# Shaping a nanobody against the sakacin-A immunity factor

A protein surface that mixes oily and charged side chains poses a chemical problem: a binder has to bury nonpolar groups without stranding polar ones away from water. The site considered here, on the sakacin-A immunity factor of Lactobacillaceae, spreads such a mixture over helix and loop.

Target sequence: MKADYKKINSILTYTSTALKNPKIIKDKDLVVLLTIIQEEAKQNRIFYDYKRKFRPAVTRFTIDNNFEIPDCLVKLLSAVETPKAWSGFS

Starting nanobody: EVQLVESGGGLVQPGGSLTLSCAASGSTISDYLAAWYRQAPGKKRELVAGIDADGYTGYADSVKGRFTISRDNAKNSVYLQMNSLRAEDTAVYYCAVLPTDGEATKHWGQGTLVTVSS

Predicted complex (target, then binder):
């Protein structure tokens, strides 16, 4: 099994950045999800968005943030996107 | 290489309605965040409405209750229904899409003019 330490380190970096953003920390639902993603990354696991919870939270935040999306959230969306090779599993 | 083409703009009286359409080609946009922007003369381009792949929507305060964004993924298209139009809605309206896979670059249409005037 191959560890994805670069992706894990990116997730840790971007969740730390996001949790310091004053607009993001006002969105309590987004903060909960960011915290879960961060805590999984600390355990060397990636919290993939299989339940489709993180992407809608980021989109709602983007709408509420004058339709501007911080780069850290763009990177996190990419990092937790479900792998396309798994598209045949529900 | 997604290409966006807006249509449906025109001249309309205050209180009237228009439907704008945005047809995408070159790529499927069903997973993209889609939005309508507008730019009045001498003003900055401003976001009007957005819709995500799951159908969640949001609106600028100035258009809430009057405008409705929608998408039809079978037609690879995005729409803006504009009701109760006011003179301040006069602008060039642009369709934009944003891939959510980390590219971050918005793709823009060429715009369609909406004029609200007596």
């Amino acid at each position: 099994m191959k560890a994805d330490y670069k992706k894990i380190n990116s997730i840790l970096t971007y969740t730390s950045t996001a949790l310091k953003n004053p607009k993001i920390i006002k969105d309590k639902d987004l903060v909960v999800l960011l915290t879960i993603i961060q805590e999984e990354a600390k355990q060397n696991r990636i919290f993939y968005d299989y339940k489709r919870k993180f992407r809608p939270a980021v989109t709602r935040f983007t709408i509420d943030n004058n339709f501007e999306i911080p780069d850290c959230l763009v990177k996190l969306l990419s990092a937790v996107e479900t792998p396309k090779a798994w598209s045949g599993f529900s | 290489e997604v290409q966006l083409v807006e249509s449906g703009g025109g001249l309309v009286q205050p209180g009237g309605s228009l439907t704008l359409s945005c047809a995408a080609s070159g790529s499927t946009i069903s997973d993209y965040l889609a939005a309508w922007y507008r730019q009045a003369p001498g003003k900055k381009r401003e976001l009007v409405a957005g819709i995500d792949a799951d159908g969640y929507t949001g609106y600028a305060d100035s258009v809430k209750g009057r405008f409705t964004i929608s998408r039809d993924n079978a037609k690879n298209s995005v729409y803006l229904q504009m009701n109760s139009l006011r003179a301040e809605d006069t602008a060039v309206y642009y369709c934009a899409v944003l891939p959510t896979d980390g590219e971050a670059t918005k793709h823009w249409g060429q715009g369609t003019l909406v004029t609200v005037s007596s």

Every structure and binding outcome described here comes from computational prediction, not measurement. Nanobody residues are numbered sequentially, and CDR1 to CDR3 are its variable loops. Each mutant is made from, and compared with, the baseline, meaning the best design so far.

At the start, the binder's Leu33 rests on target Thr59 and Thr62, its Leu47 on target Asn66 and Phe67, and its Asp52 on target Thr59. Binder Thr100 forms a hydrogen bond with target Arg55.

## 1. What happens on changing Gly50 to Val and Asp54 to Glu?

The pair is predicted to impair binding. In the baseline's CDR2, Gly50 grazes target Ile63 and Phe67, while Asp54 grazes target Arg52 and Pro56. The mutant cannot be placed reliably on the target, and neither substitution can be blamed alone.

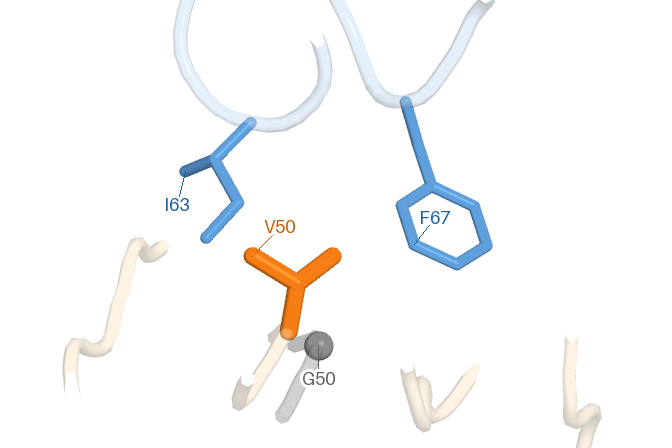
Gly50 to Val, with the old residue in gray, the new one in orange, and target Ile63 and Phe67 in blue. Only one of the repeated predictions is pictured each time, with dashes for its possible hydrogen bonds; the discussion ignores those that don't recur across predictions.

## 2. How does Gly58 to Gln fare?

This substitution is predicted to diminish binding. Gly58, in CDR2, only brushes target Ile63. Glutamine adds a long, flexible arm ending in an amide, but the mutant has no dependable bound arrangement to show where that arm goes.

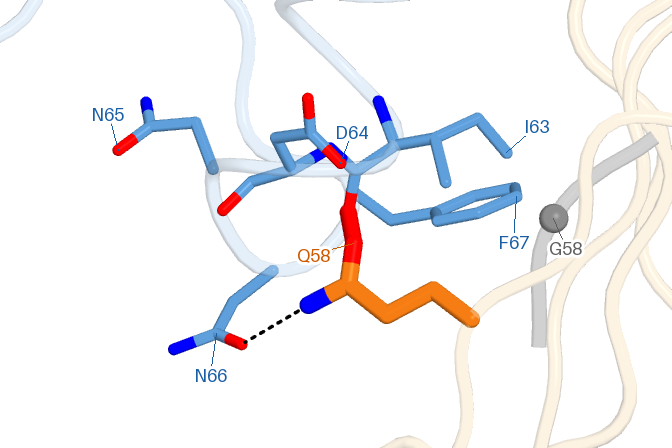
Gly58 to Gln, beside the target stretch from Ile63 to Phe67.

## 3. What does Asp52 to His do?

Histidine here is predicted to impair binding. The CDR2 aspartate lies against target Thr59, whereas the mutant's placement is uncertain. A bulky ring without the negative charge may suit the space beside that threonine less well.

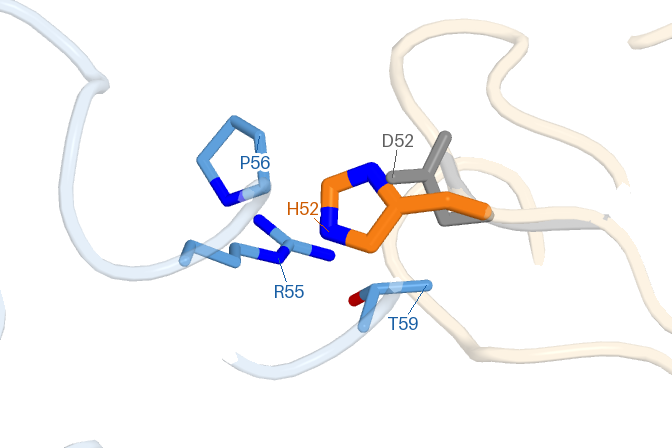
Asp52 to His, laid onto the baseline pose near target Arg55, Pro56 and Thr59.

## 4. What follows from Leu33 to Gln?

The change is predicted to diminish binding. Leu33, in CDR1, covers target Thr59 and Thr62, and no convincing complex emerges with glutamine. Threonines offer methyl groups as well as hydroxyls, so this spot plausibly prefers a hydrocarbon to an amide that is costly to pull out of water.

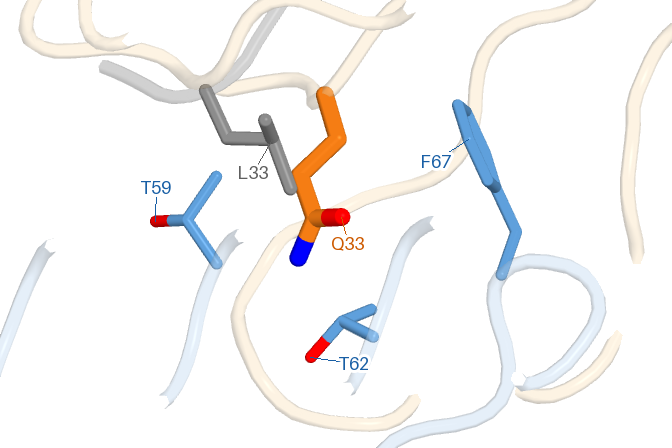
Leu33 to Gln, with target Thr59, Thr62 and Phe67.

## 5. What about Gly58 to Ala with Leu98 to Val?

Together they are predicted to impair binding. In the baseline, Gly58 just reaches target Ile63, and Leu98 of CDR3 just reaches target Ile69. One substitution adds a methyl group and the other shortens a side chain, but their effects cannot be separated, and the new contacts are uncertain.

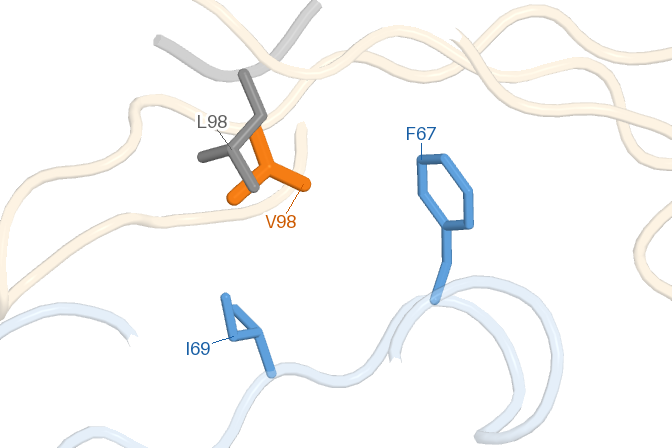
Leu98 to Val, with target Phe67 and Ile69.

## 6. What is the effect of Tyr56 to Val?

It is predicted to diminish binding, so the starting design remains the baseline. Tyr56, in CDR2, has no consistent target contact in that design, and the valine mutant has no trustworthy pose. The contacts do not explain this result.

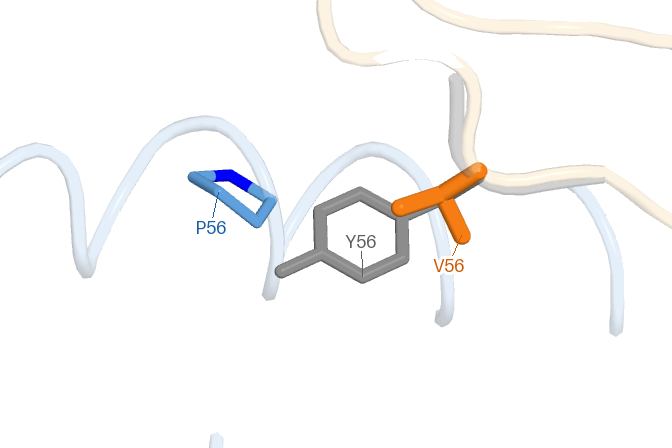
Tyr56 to Val, laid onto the baseline pose near target Pro56.

## 7. How does Gly58 to Asn compare?

Asparagine is predicted to boost binding greatly, and this mutant becomes the baseline. Where glycine merely brushed target Ile63, Asn58 forms a hydrogen bond with target Asp64. Elsewhere, binder Lys106 gains a salt bridge to target Glu68.

Glutamine carries the same amide on an arm one carbon longer, yet it fared worse than glycine. The likely lesson is that reach matters as much as the chemical group, with the shorter arm presenting the amide where the target's carboxylate can use it.

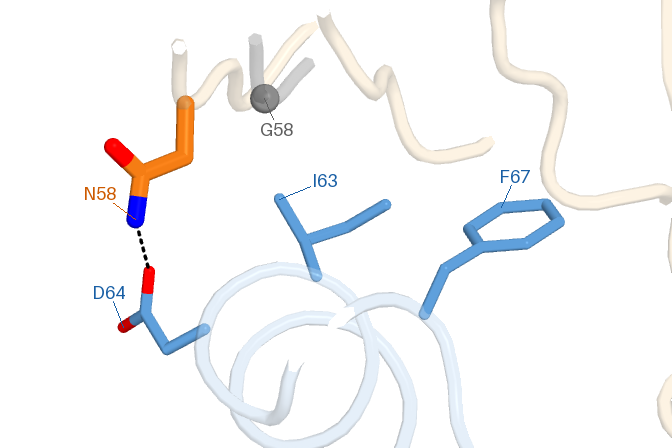
Gly58 to Asn, with target Ile63, Asp64 and Phe67.

## 8. What comes of Thr100 to Leu?

This CDR3 substitution is predicted to improve binding and is carried forward. Threonine's hydrogen bond to target Arg55 gives way to leucine packing against target Ile69 and Leu77, both natural partners for an oily side chain.

Target Arg55 now bonds to the backbone of binder Pro99, which may offset the lost bond. Binder Asn58 also settles against target Ile63, while binder Ala104 loses its packing on target Val74.

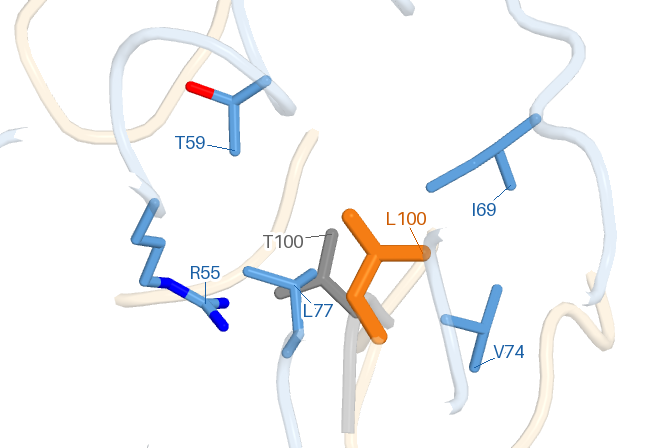
Thr100 to Leu, with target Arg55, Ile69, Val74 and Leu77.

## 9. What do Leu33 to Ile and Asp54 to Ile do together?

The combination is predicted to diminish binding and is dropped. Ile33 meets target Thr59, Thr62 and Phe67 just as leucine does, and Ile54 lies against target Pro56, which aspartate only grazed. However, binder Asn58 loses its packing on target Ile63. Isoleucine's branch near the backbone may fit awkwardly at either position, but the contacts give no clear cause.

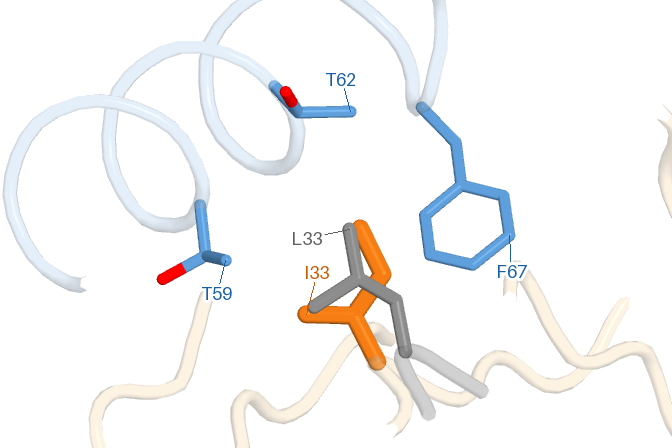
Leu33 to Ile, with target Thr59, Thr62 and Phe67.

## 10. What happens with Ala104 to Ser?

Binding is predicted to stay about the same, and the baseline keeps alanine. Either residue at this CDR3 position only skims target Ile69 and Val74, so the added hydroxyl seems to have little to gain or disturb.

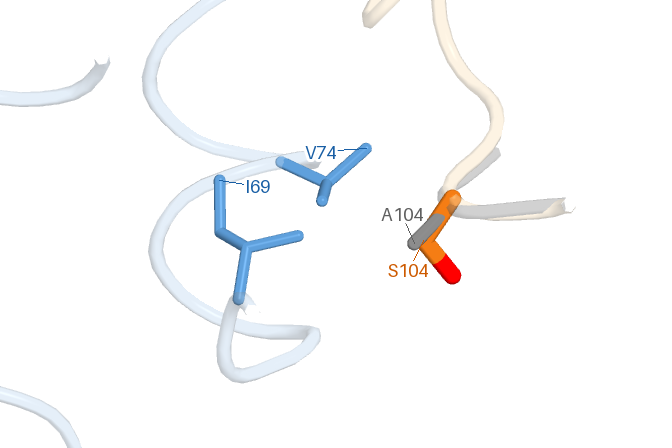
Ala104 to Ser, with target Ile69 and Val74.

## 11. How do Tyr56 to Pro and Leu100 to Phe fare?

This mutant is predicted to impair binding severely. In the current baseline, Tyr56 lies across target Arg60, Ile63 and Asp64 and forms a hydrogen bond with that aspartate, while Leu100 sits on target Ile69 and Leu77. The mutant finds no reliable placement.

Proline removes the aromatic ring and hydroxyl and constrains the backbone, and phenylalanine may be too rigid for leucine's niche. Either or both could be responsible.

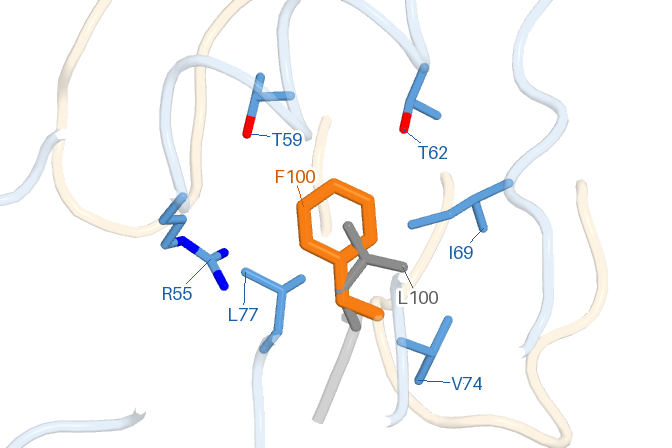
Leu100 to Phe, with target residues including Ile69, Val74 and Leu77.

## 12. What results from Asp54 to Phe with Pro99 to Ser?

The two are predicted to boost binding, and both enter the baseline. Phe54 packs against target Arg55 and Pro56, where aspartate hardly reached the proline. In CDR3, Ser99 has no lasting target contact, so the backbone bond from Pro99 to target Arg55 is gone. Binder Asn58 also loses its packing on target Ile63.

An aromatic face suits proline rings and arginine side chains, and may outweigh these losses. No mutant tests either substitution alone, however, so the credit belongs to the pair.

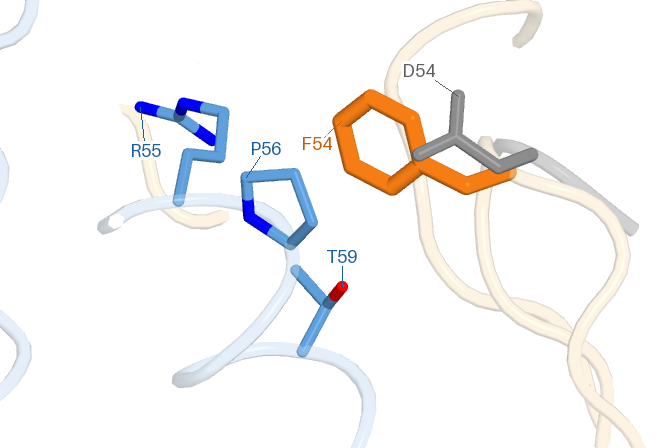
Asp54 to Phe, with target Arg55, Pro56 and Thr59.

## 13. What does Gly50 to Asp bring?

Aspartate is predicted to diminish binding sharply. Glycine made only glancing contact with target Ile63, whereas Asp50 presses on it and forms a salt bridge with target Arg60. The whole binder shifts: its Tyr37 bonds to the backbone of target Ile63, and its Arg45 bonds to and rests on target Asn66.

Meanwhile, binder Leu33 loses its hold on target Thr59, Thr62 and Phe67. The new polar contacts apparently cannot repay the loss of that central packing.

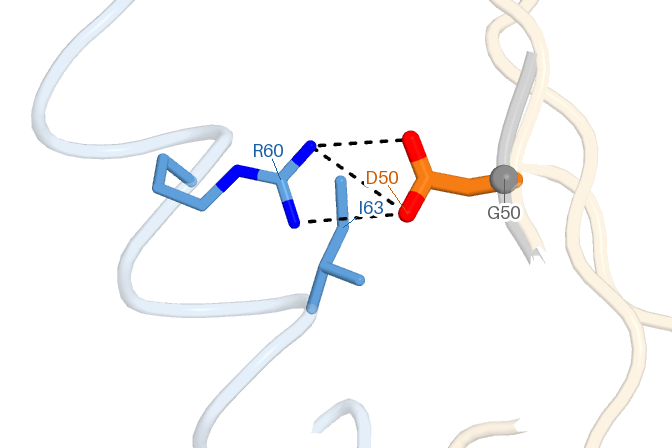
Gly50 to Asp, with the old binder laid onto the new pose beside target Arg60 and Ile63.

## 14. How does Ala35 to Trp turn out?

This CDR1 substitution is predicted to impair binding. Tryptophan contacts target Phe67, as alanine does, but binder Tyr37, Leu98 and Lys106 all lose their packing on that residue, although Lys106 gains a hydrogen bond to its backbone. The large indole probably crowds a pocket that several side chains form together.

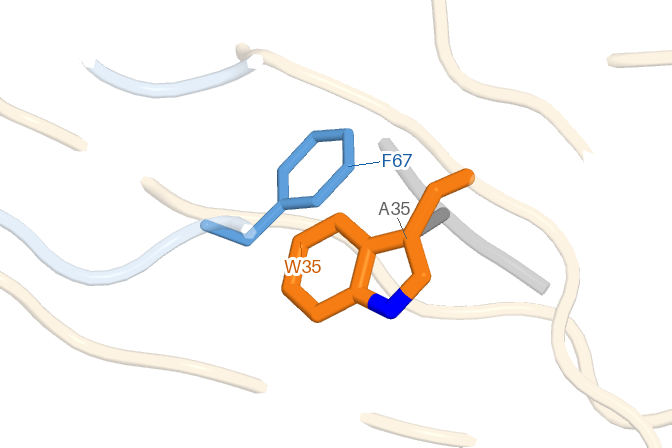
Ala35 to Trp, with target Phe67.

## 15. What about Asp52 to Glu with Asp101 to Pro?

The double substitution is predicted to diminish binding. Glu52 keeps aspartate's hydrogen bond to target Thr59 and its packing on target Thr59 and Ile63. In CDR3, Pro101 meets target Leu77 and Ser78, where Asp101 had no regular partner. The backbone of binder Asp31 also gains a bond to target Arg55, and binder Ala104 closes onto target Val74.

These added contacts do not account for the result. Strain from the longer acid or the stiffer loop is one possibility.

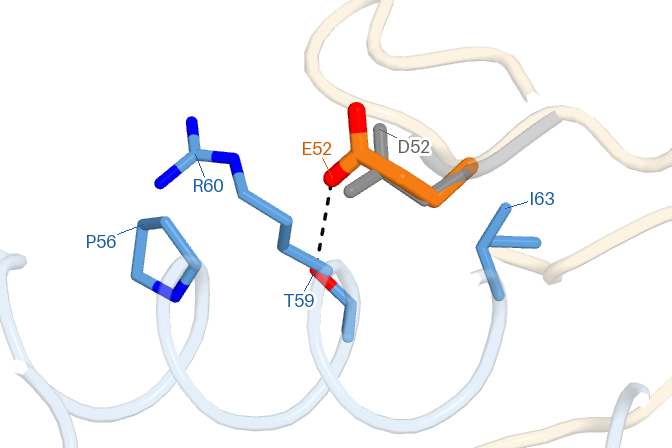
Asp52 to Glu, with target Pro56, Thr59, Arg60 and Ile63.

## 16. What is the effect of Phe54 to Tyr?

Tyrosine is predicted to leave binding essentially unchanged, so phenylalanine stays. Both rings lie against target Arg55 and Pro56, which suggests that the ring makes the contact and the hydroxyl adds little.

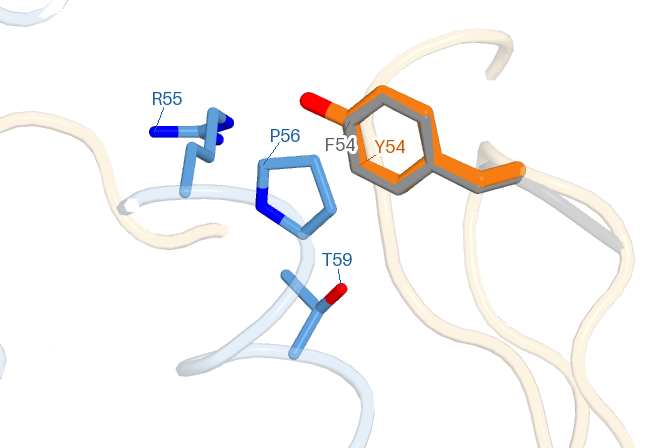
Phe54 to Tyr, with target Arg55, Pro56 and Thr59.

## 17. What follows from Leu100 to Met?

Predicted binding holds about level, and leucine is retained. Methionine covers target Ile69 and Leu77 as leucine does, so this patch appears to accept either nonpolar chain of similar size.

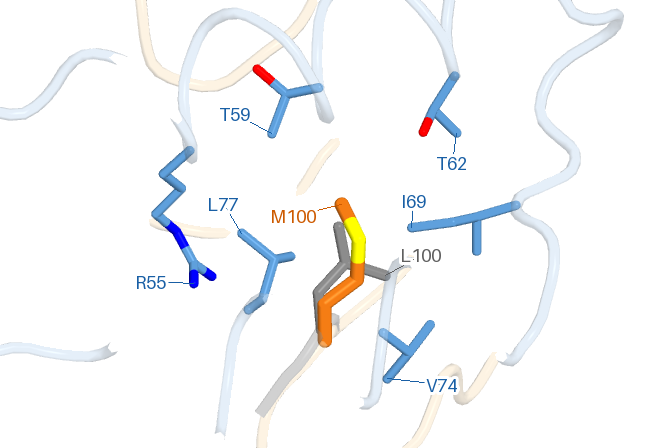
Leu100 to Met, with target residues including Ile69, Val74 and Leu77.

## Which design comes out best?

The best is mutant 12, which carries Asp54 to Phe, Gly58 to Asn, Pro99 to Ser and Thr100 to Leu. Together these are predicted to improve binding greatly over the start, and the interface is modelled with confidence.

Final sequence: EVQLVESGGGLVQPGGSLTLSCAASGSTISDYLAAWYRQAPGKKRELVAGIDAFGYTNYADSVKGRFTISRDNAKNSVYLQMNSLRAEDTAVYYCAVLSLDGEATKHWGQGTLVTVSS

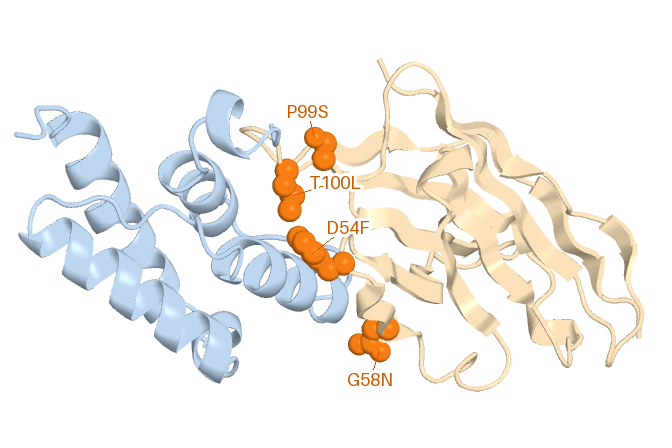
The whole final complex, with the target in pale blue, the binder in pale orange and the side chains that differ from the start as orange spheres.

## What does this target want from a binder?

The predictions favor a shared pocket around target Phe67, built from binder Leu33, Ala35, Tyr37, Leu47, Leu98 and Lys106. They also favor a medium-sized nonpolar residue, leucine or methionine, at binder position 100 against target Ile69 and Leu77. Phenylalanine and tyrosine serve about equally at binder position 54, over target Arg55 and Pro56, though both are tested only alongside Ser99.

The favored polar contacts appear to depend on reach. Binder Asn58 and Tyr56 bond to target Asp64, binder Asp52 bonds to target Thr59, and binder Lys106 pairs with target Glu68.

On the binder, the predictions argue against glutamine at 33 or 58, tryptophan at 35, histidine at 52 and removing the tyrosine at 56. They favor keeping glycine at 50, where aspartate gains a salt bridge but pulls the binder off its central packing.